The starting design is a nanobody, modelled against a DUF4936 family protein from Betaproteobacteria.

Target sequence: MKRNVYIYYRLTGIDSPDAETLKAMQAWLAEHGGVRGRLMRKCDDATTWMEVYEGIADQEAFAAALSDALRRHGIGKEGRHIEWFVENTD

Starting design: EVQLVESGGGLVQTGGSLRLSCTASGSTSSLLPMGWYRQVPGTQYELVAGITLGGSTKYEDSVKGRFTISRDNAKNTLYLQMNSLKPEDTGMYYCAGLDGDTNYHSWGQGTQVTVSS

Backbone model:
């Protein structure tokens, strides 16, 4: 069963990554990690963003690829809330 | 593990200048992005000036035109030239950079800047 990960955080200042940087990271990750992500903004709070990655076959391999993508794009791990889900087919 | 050591803080009159230095040791990797942060007592930290992974500089609006961030890669040293200092610039100034081993920021100990009226 494929896994999905949802990663949300609050933007706190000028040192927060901008949308361009996050989109570039996701593009690199799609090319090298095989999973195309999306970048979402909370409807009523423009300072809360979510990265969405779905259809992950190997959670461990993807987590390593994401860690590398973050490093390559200068994105720190601080404040990133990570939630793993599977589809509820019951 | 990277270690960051700041220096160059002190007491200065309004309109004066200071140059802060931050020397990195214990890493062969780039520490980009890097920046200078400040904390006024009773407040949260704020980024004053930074250098992005791509080498571009960023400044808080209140310091634009007065402060200049620069880096000497040969010396692994980040600088902050602070001109036309104001009392509201008073605070503890910290150097921080993204640690390539942990992918968390490493912080220096801080250096005090005090601007008298």
């Amino acid at each position: 069963m494929k896994r999905n990960v949802y990663i949300y955080y609050r933007l706190t200042g000028i040192d927060s990554p901008d949308a361009e940087t996050l989109k570039a990271m996701q593009a690199w990750l799609a090319e090298h990690g095989g999973v195309r992500g999306r970048l979402m903004r909370k409807c009523d709070d423009a300072t809360t963003w979510m990265e969405v990655y779905e259809g992950i076959a190997d959670q461990e391999a993807f987590a390593a690829a994401l860690s590398d993508a973050l490093r390559r794009h200068g994105i720190g791990k601080e404040g990133r809330h990570i939630e793993w889900f599977v589809e509820n087919t019951d | 593990e990277v270690q960051l050591v700041e220096s160059g803080g002190g007491l200065v009159q309004t309109g004066g200048s200071l140059r802060l230095s931050c020397t990195a040791s214990g890493s062969t990797s780039s520490l980009l992005p890097m920046g200078w942060y400040r904390q006024v007592p009773g407040t949260q930290y704020e980024l004053v000036a930074g250098i992005t992974l791509g080498g571009s500089t960023k400044y808080e609006d209140s310091v634009k035109g007065r402060f200049t961030i620069s880096r000497d890669n040969a010396k692994n040293t980040l600088y902050l030239q602070m001109n036309s200092l104001k009392p509201e610039d008073t605070g503890m100034y910290y150097c921080a950079g993204l640690d390539g081993d942990t992918n968390y920021h490493s912080w220096g100990q801080g250096t005090q800047v005090t601007v008298s009226s």

Residues are numbered sequentially along each chain, not by an antibody scheme. Every structure and binding outcome here comes from computation, and none has been measured.

The nanobody sits across two parts of the target: a loop carrying I14 and D15, and a stretch running from a helix at R71 into a loop at G74 to E78. Binder framework residues Y37 and L47 meet the first, at target D15 and I14 respectively. On the second, binder P33 (CDR1) and L98 (CDR3) rest on target G74, and binder L53 (CDR2) on target H73. Further along CDR3, the G100 backbone hydrogen-bonds to target R71, while N103, Y104 and H105 run alongside target K77 and E78.

Each candidate carries edits to the binder and is compared with the parent, the best design so far.

Does making Y104H and H105K together improve binding over the parent?

Prediction: No, binding declines. In the parent, binder Y104 lies against target K77 and E78, and binder H105 both touches and hydrogen-bonds to that glutamate. The candidate has no reliable pose, so its contacts cannot be read. Lysine seems a reasonable partner for an acid, and histidine offers less surface than tyrosine, but the effects of these edits cannot be separated here.

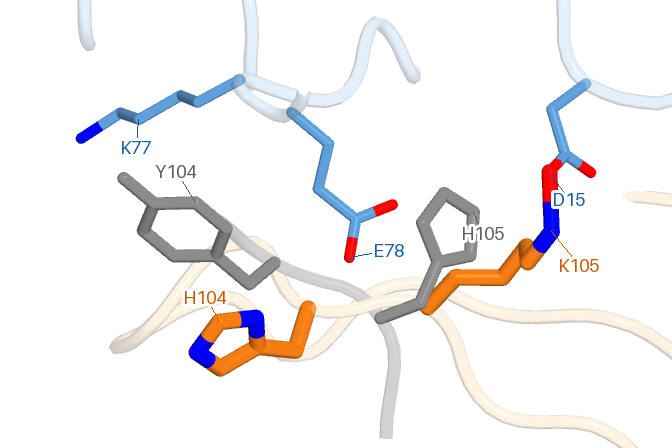
Y104H and H105K near target D15, K77 and E78, with old side chains in gray, new ones in orange and target residues in blue. These views use one predicted model apiece and draw its polar contacts as dashes; a bond that most other predictions lack is treated as absent in the text.

Is Y104E bad news for binding?

Prediction: Yes, binding suffers. The aromatic ring that covers target K77 and E78 gives way to an acid, and the model settles on no clear pose. Glutamate could pair with the lysine but also repel the neighboring glutamate, and this parent may be unable to spare the ring's packing.

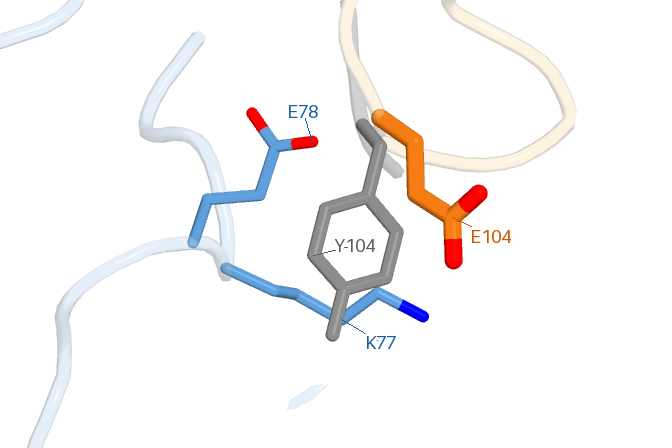
Y104E beside target K77 and E78.

Do Y59A and D101E raise binding?

Prediction: They don't; they lower it. Neither binder Y59 in CDR2 nor binder D101 in CDR3 has a lasting contact with the target in the parent, and the candidate cannot be placed with confidence. The contacts do not explain this loss.

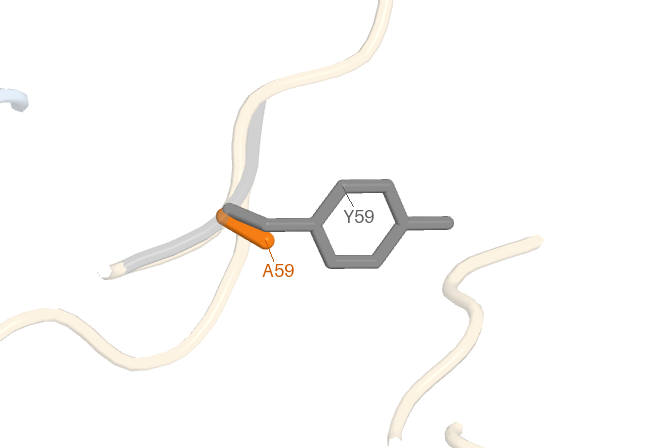
Y59A laid onto the parent's pose, with no target residue close enough to draw.

Would ordering N103L with H105K give us a better binder than the parent?

Prediction: Yes, a far better binder. Binder N103 touches target R71 and K77 and hydrogen-bonds to the backbone of target I75. Leucine gives up that bond, keeps the backbone-to-backbone hydrogen bond with target K77, and extends the packing to target L70. A hydrophobic side chain plausibly suits a site lined by leucine and the long carbon stems of arginine and lysine.

At binder position 105, histidine's hydrogen bonds to target E78 give way to lysine's salt bridges with both target D15 and E78, linking the two parts of the site. Elsewhere, binder L53 reaches target G74, and binder K58 hydrogen-bonds to the backbone of target I14. The gain belongs to the pair of edits, and both go into the new parent.

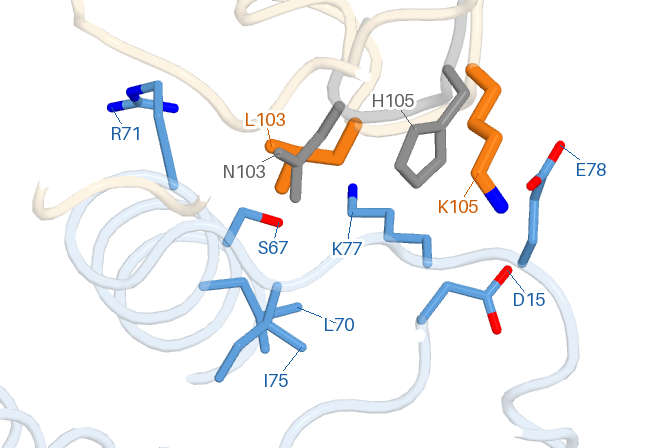
N103L and H105K among target D15, L70, R71, I75, K77 and E78.

Compared with this new parent, does Y104E improve binding?

Prediction: No, binding is about on a par. Binder E104 still leans on target E78, with like charges now close together, but loses tyrosine's contact with target K77. Binder P33 and Y37 pick up target I14, with Y37 moving its hydrogen bond from target D15 to the I14 backbone. Binder L47 loses target D15, and binder K58 loses its hydrogen bond. The same edit hurt earlier, so perhaps the reworked neighbors make position 104 less critical. The parent keeps Y104.

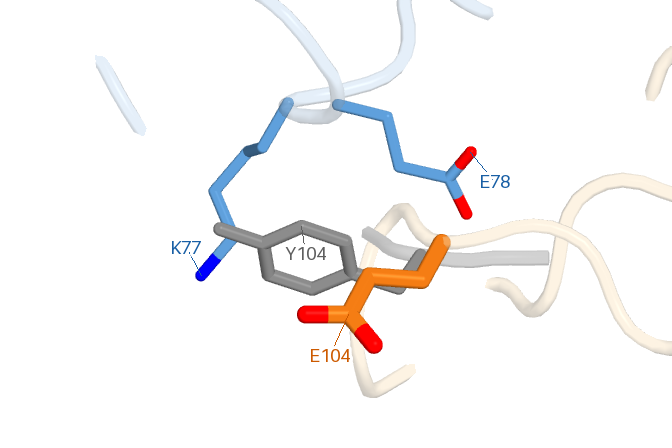
Y104E next to target K77 and E78.

Are Y59G and L98K bad news for binding?

Prediction: Yes, binding suffers badly. Binder Y59 only grazes target I14, whereas binder L98 lies on target G74 and G76. No dependable pose emerges for the candidate. A charge may fit poorly against that glycine-rich loop, and a new glycine may loosen CDR2, but either edit could be responsible.

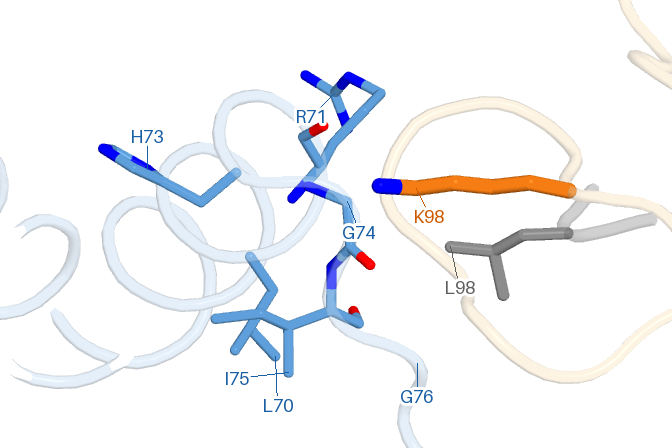
L98K laid onto the parent's pose, near target L70, R71 and H73 through G76.

Does L98E, on its own, raise binding?

Prediction: It doesn't; it lowers it sharply. This edit isolates the leucine on target G74 and G76, and again the pose is uncertain. Glycines leave the backbone exposed for a nonpolar side chain to lie against. A glutamate there would probably have to shed water without gaining a charged partner.

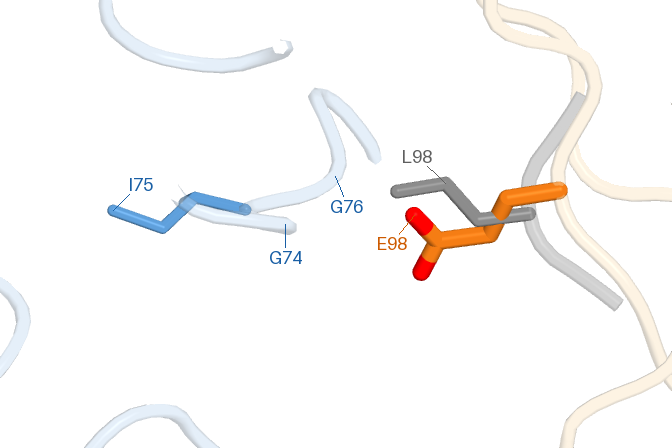
L98E laid onto the parent's pose, beside target G74, I75 and G76.

Would ordering A96V get us a better binder?

Prediction: Yes, a better binder. Binder A96, at the base of CDR3, makes no consistent contact, while valine reaches target I14. Its extra methyl groups likely fill a small gap next to that hydrophobic side chain.

The surroundings adjust too. Binder P33 gains target I14, binder L32 gains target G74, and binder Y37 switches its hydrogen bond from target D15 to the I14 backbone. Binder L47 lets go of target D15, and binder L53 of target G74. V96 joins the parent.

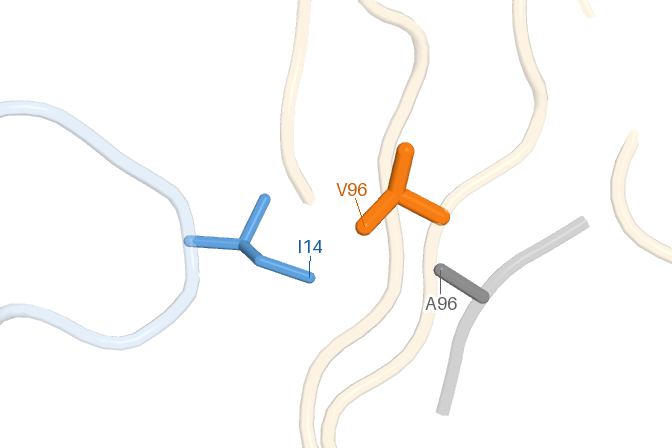
A96V beside target I14.

Does the K105P version improve on the parent's binding?

Prediction: No, binding declines steeply. Binder K105 forms salt bridges with target D15 and E78, plus a hydrogen bond from its own backbone to E78. Proline has neither a charge nor a backbone NH, and it restricts the loop's shape. Any of these could explain why the candidate has no convincing pose.

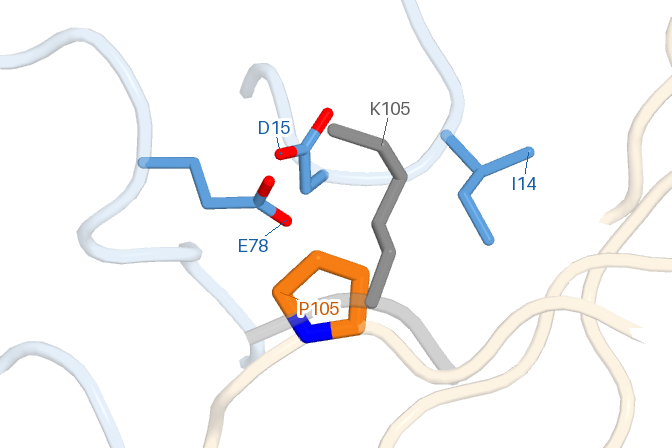
K105P laid onto the parent's pose, near target I14, D15 and E78.

Is G35P bad news for binding?

Prediction: Yes, binding suffers heavily. Binder G35, at the end of CDR1, just brushes target I14; proline presses on target D15 instead. Binder K58 gains contact with target I14, but binder P33 loses it, binder L32 leaves target G74, and the binder Y37 hydrogen bond returns to target D15. Glycine may be leaving room that the target's isoleucine needs.

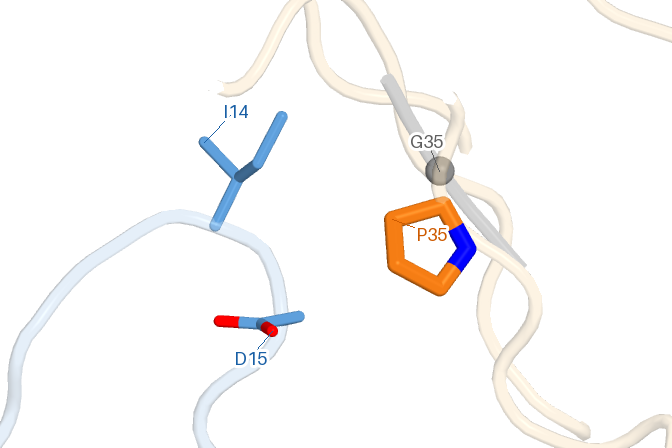
G35P near target I14 and D15.

Do G35T and T102L raise binding?

Prediction: They don't; they lower it greatly. Binder T35 skims target D15 where glycine skimmed I14, and binder position 102 in CDR3 hardly meets target K77 as either threonine or leucine. Binder L32, P33 and Y37 change contacts just as they do with proline, while binder L47 gains target D15 and binder L53 gains target H73. The resemblance suggests crowding at position 35, though T102L may contribute.

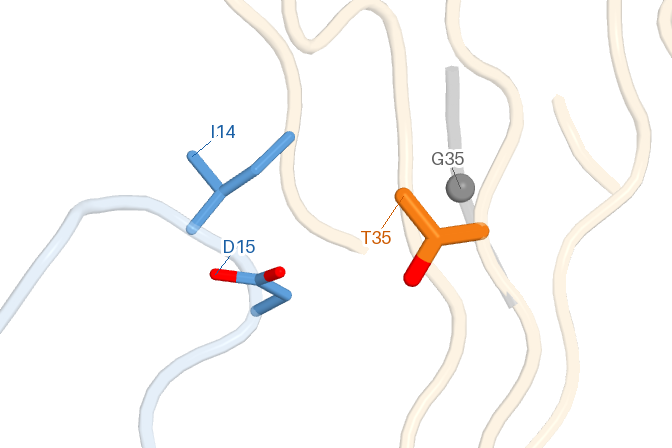
G35T near target I14 and D15.

Would ordering L98G give us a better binder than we have now?

Prediction: No, a far worse binder. In this parent, binder L98 spans target G74, I75 and G76. Glycine removes the side chain, and no trustworthy pose remains. Since this edit adds no charge, it suggests that leucine's packing is valuable in itself.

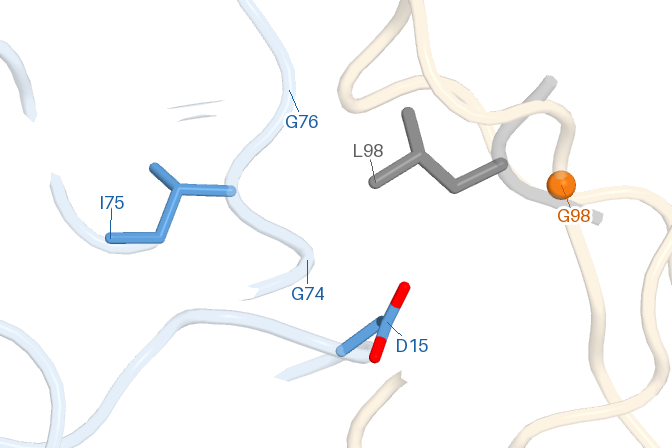
L98G laid onto the parent's pose, with target D15, G74, I75 and G76.

Against the parent, do L32Q and L103D improve binding?

Prediction: No, binding declines a great deal. Binder L32 in CDR1 touches target G74, and binder L103 nestles among target L70, R71, G76 and K77. With both made polar, the model cannot place the nanobody reliably. Aspartate might look attractive near arginine and lysine, but it would be a poor substitute for nonpolar packing. The loss cannot be pinned on either edit alone.

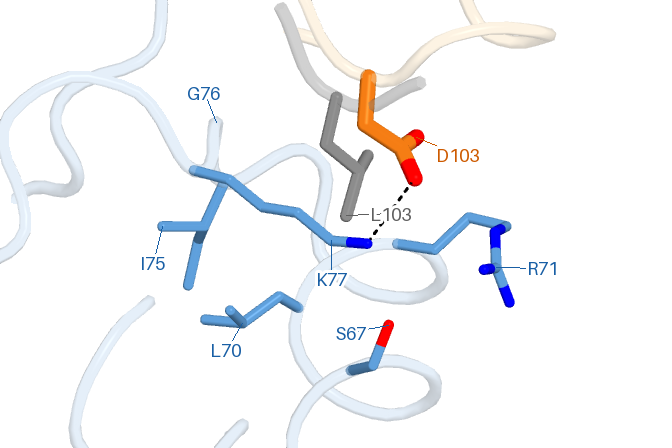
L103D among target S67, L70, R71, I75, G76 and K77.

Is M34Y bad news for binding?

Prediction: Yes, binding suffers severely. Binder M34 in CDR1 is at the very edge of target I14, and tyrosine only grazes target D15. Binder L32 and P33 lose target G74 and I14 respectively, and the binder Y37 hydrogen bond reverts to target D15. Binder L47 gains target D15 and binder L53 gains target G74. This position usually points into a nanobody's core, so the bulky ring may act indirectly by displacing CDR1.

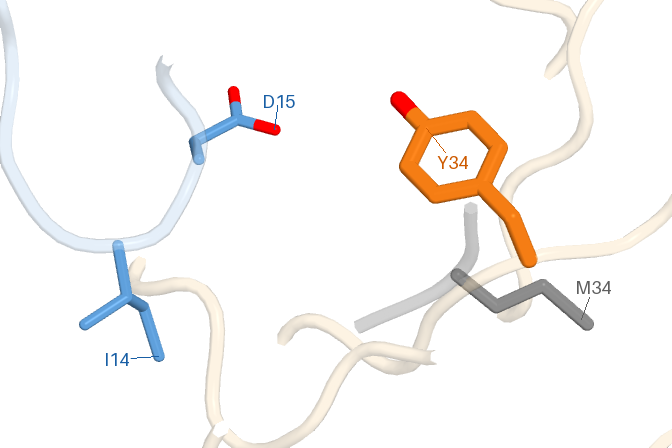
M34Y with target I14 and D15.

Does G100L raise binding?

Prediction: It does. The backbone hydrogen bond from binder G100 to target R71 disappears, and leucine makes only glancing contact with target R71 and G74. Binder L53 gains target G74 and binder L98 gains target D15, while binder L32 loses target G74 and binder P33 loses target I14. These trades do not clearly explain the gain; replacing a flexible glycine may steady CDR3. L100 is carried forward.

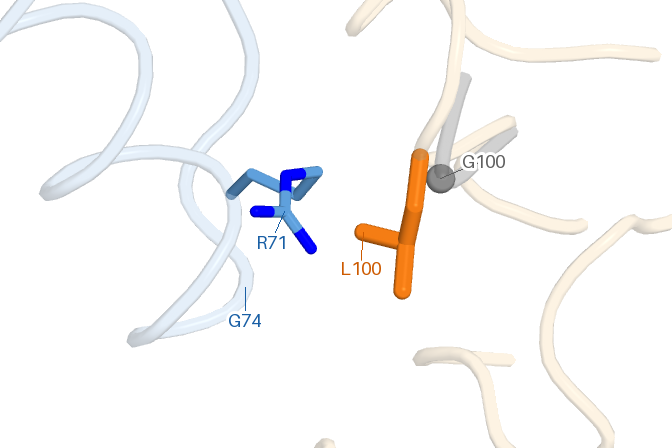
G100L near target R71 and G74.

Would ordering K105H give us a better binder than the parent?

Prediction: No, a much worse binder. The original histidine still touches and hydrogen-bonds to target E78, but lysine's salt bridges to target D15 and E78 are gone. Binder V96 also loses target I14, binder L98 loses target D15, and binder L103 loses target G76, though binder Y37 gains a hydrogen bond to target D15. This reversal isolates the lysine's value in this parent, which probably comes from its reach and dependable positive charge.

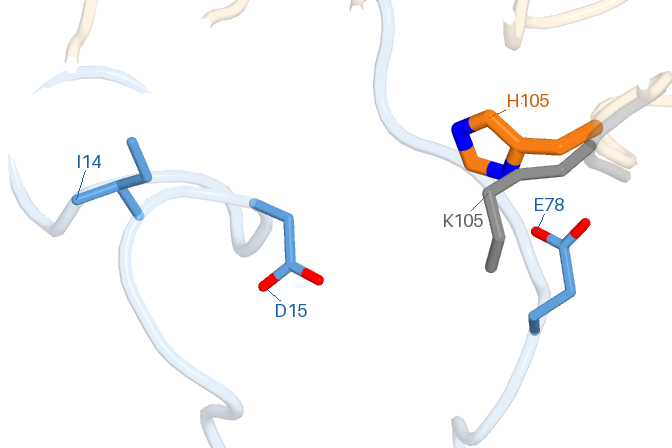
K105H with target I14, D15 and E78.

The best design overall carries A96V, G100L, N103L and H105K, all in CDR3. It is predicted to bind far better than the start, with a confidently modelled interface.

Final design: EVQLVESGGGLVQTGGSLRLSCTASGSTSSLLPMGWYRQVPGTQYELVAGITLGGSTKYEDSVKGRFTISRDNAKNTLYLQMNSLKPEDTGMYYCVGLDLDTLYKSWGQGTQVTVSS

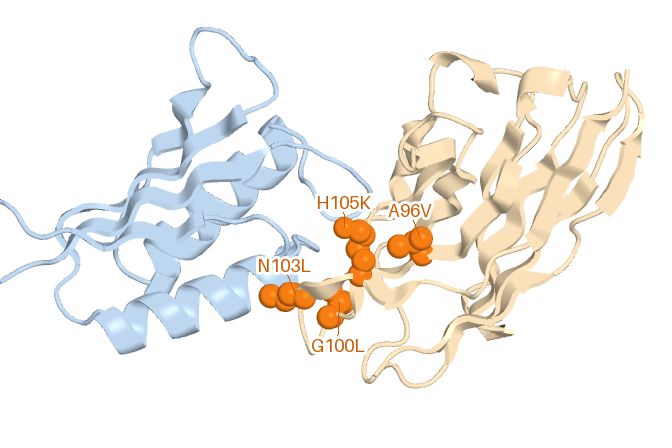
The whole final complex, with the target in pale blue, the binder in pale orange and the side chains that differ from the start as orange spheres.

For this target, the predictions favor hydrophobic packing alongside a well-placed positive charge. Binder position 105 wants lysine, bridging target D15 and E78. Position 98 wants a nonpolar side chain such as leucine across target G74 to G76. Leucine at 103, introduced only together with K105, packs by target L70 and R71 while its backbone pairs with target K77. Valine at 96 meets target I14, as do binder Y37 and L47, and binder P33 and L53 cover target G74. Leucine is also favored over glycine at 100, for less clear reasons. Tyrosine remains a sound choice at 104, though glutamate is tolerated once L103 and K105 are present.

The predictions argue against charge or glycine at binder position 98, histidine or proline at 105, and making 32 and 103 polar together. They also favor leaving binder M34 and G35 alone: both scarcely touch the target, yet every candidate that enlarges one is predicted to bind far worse.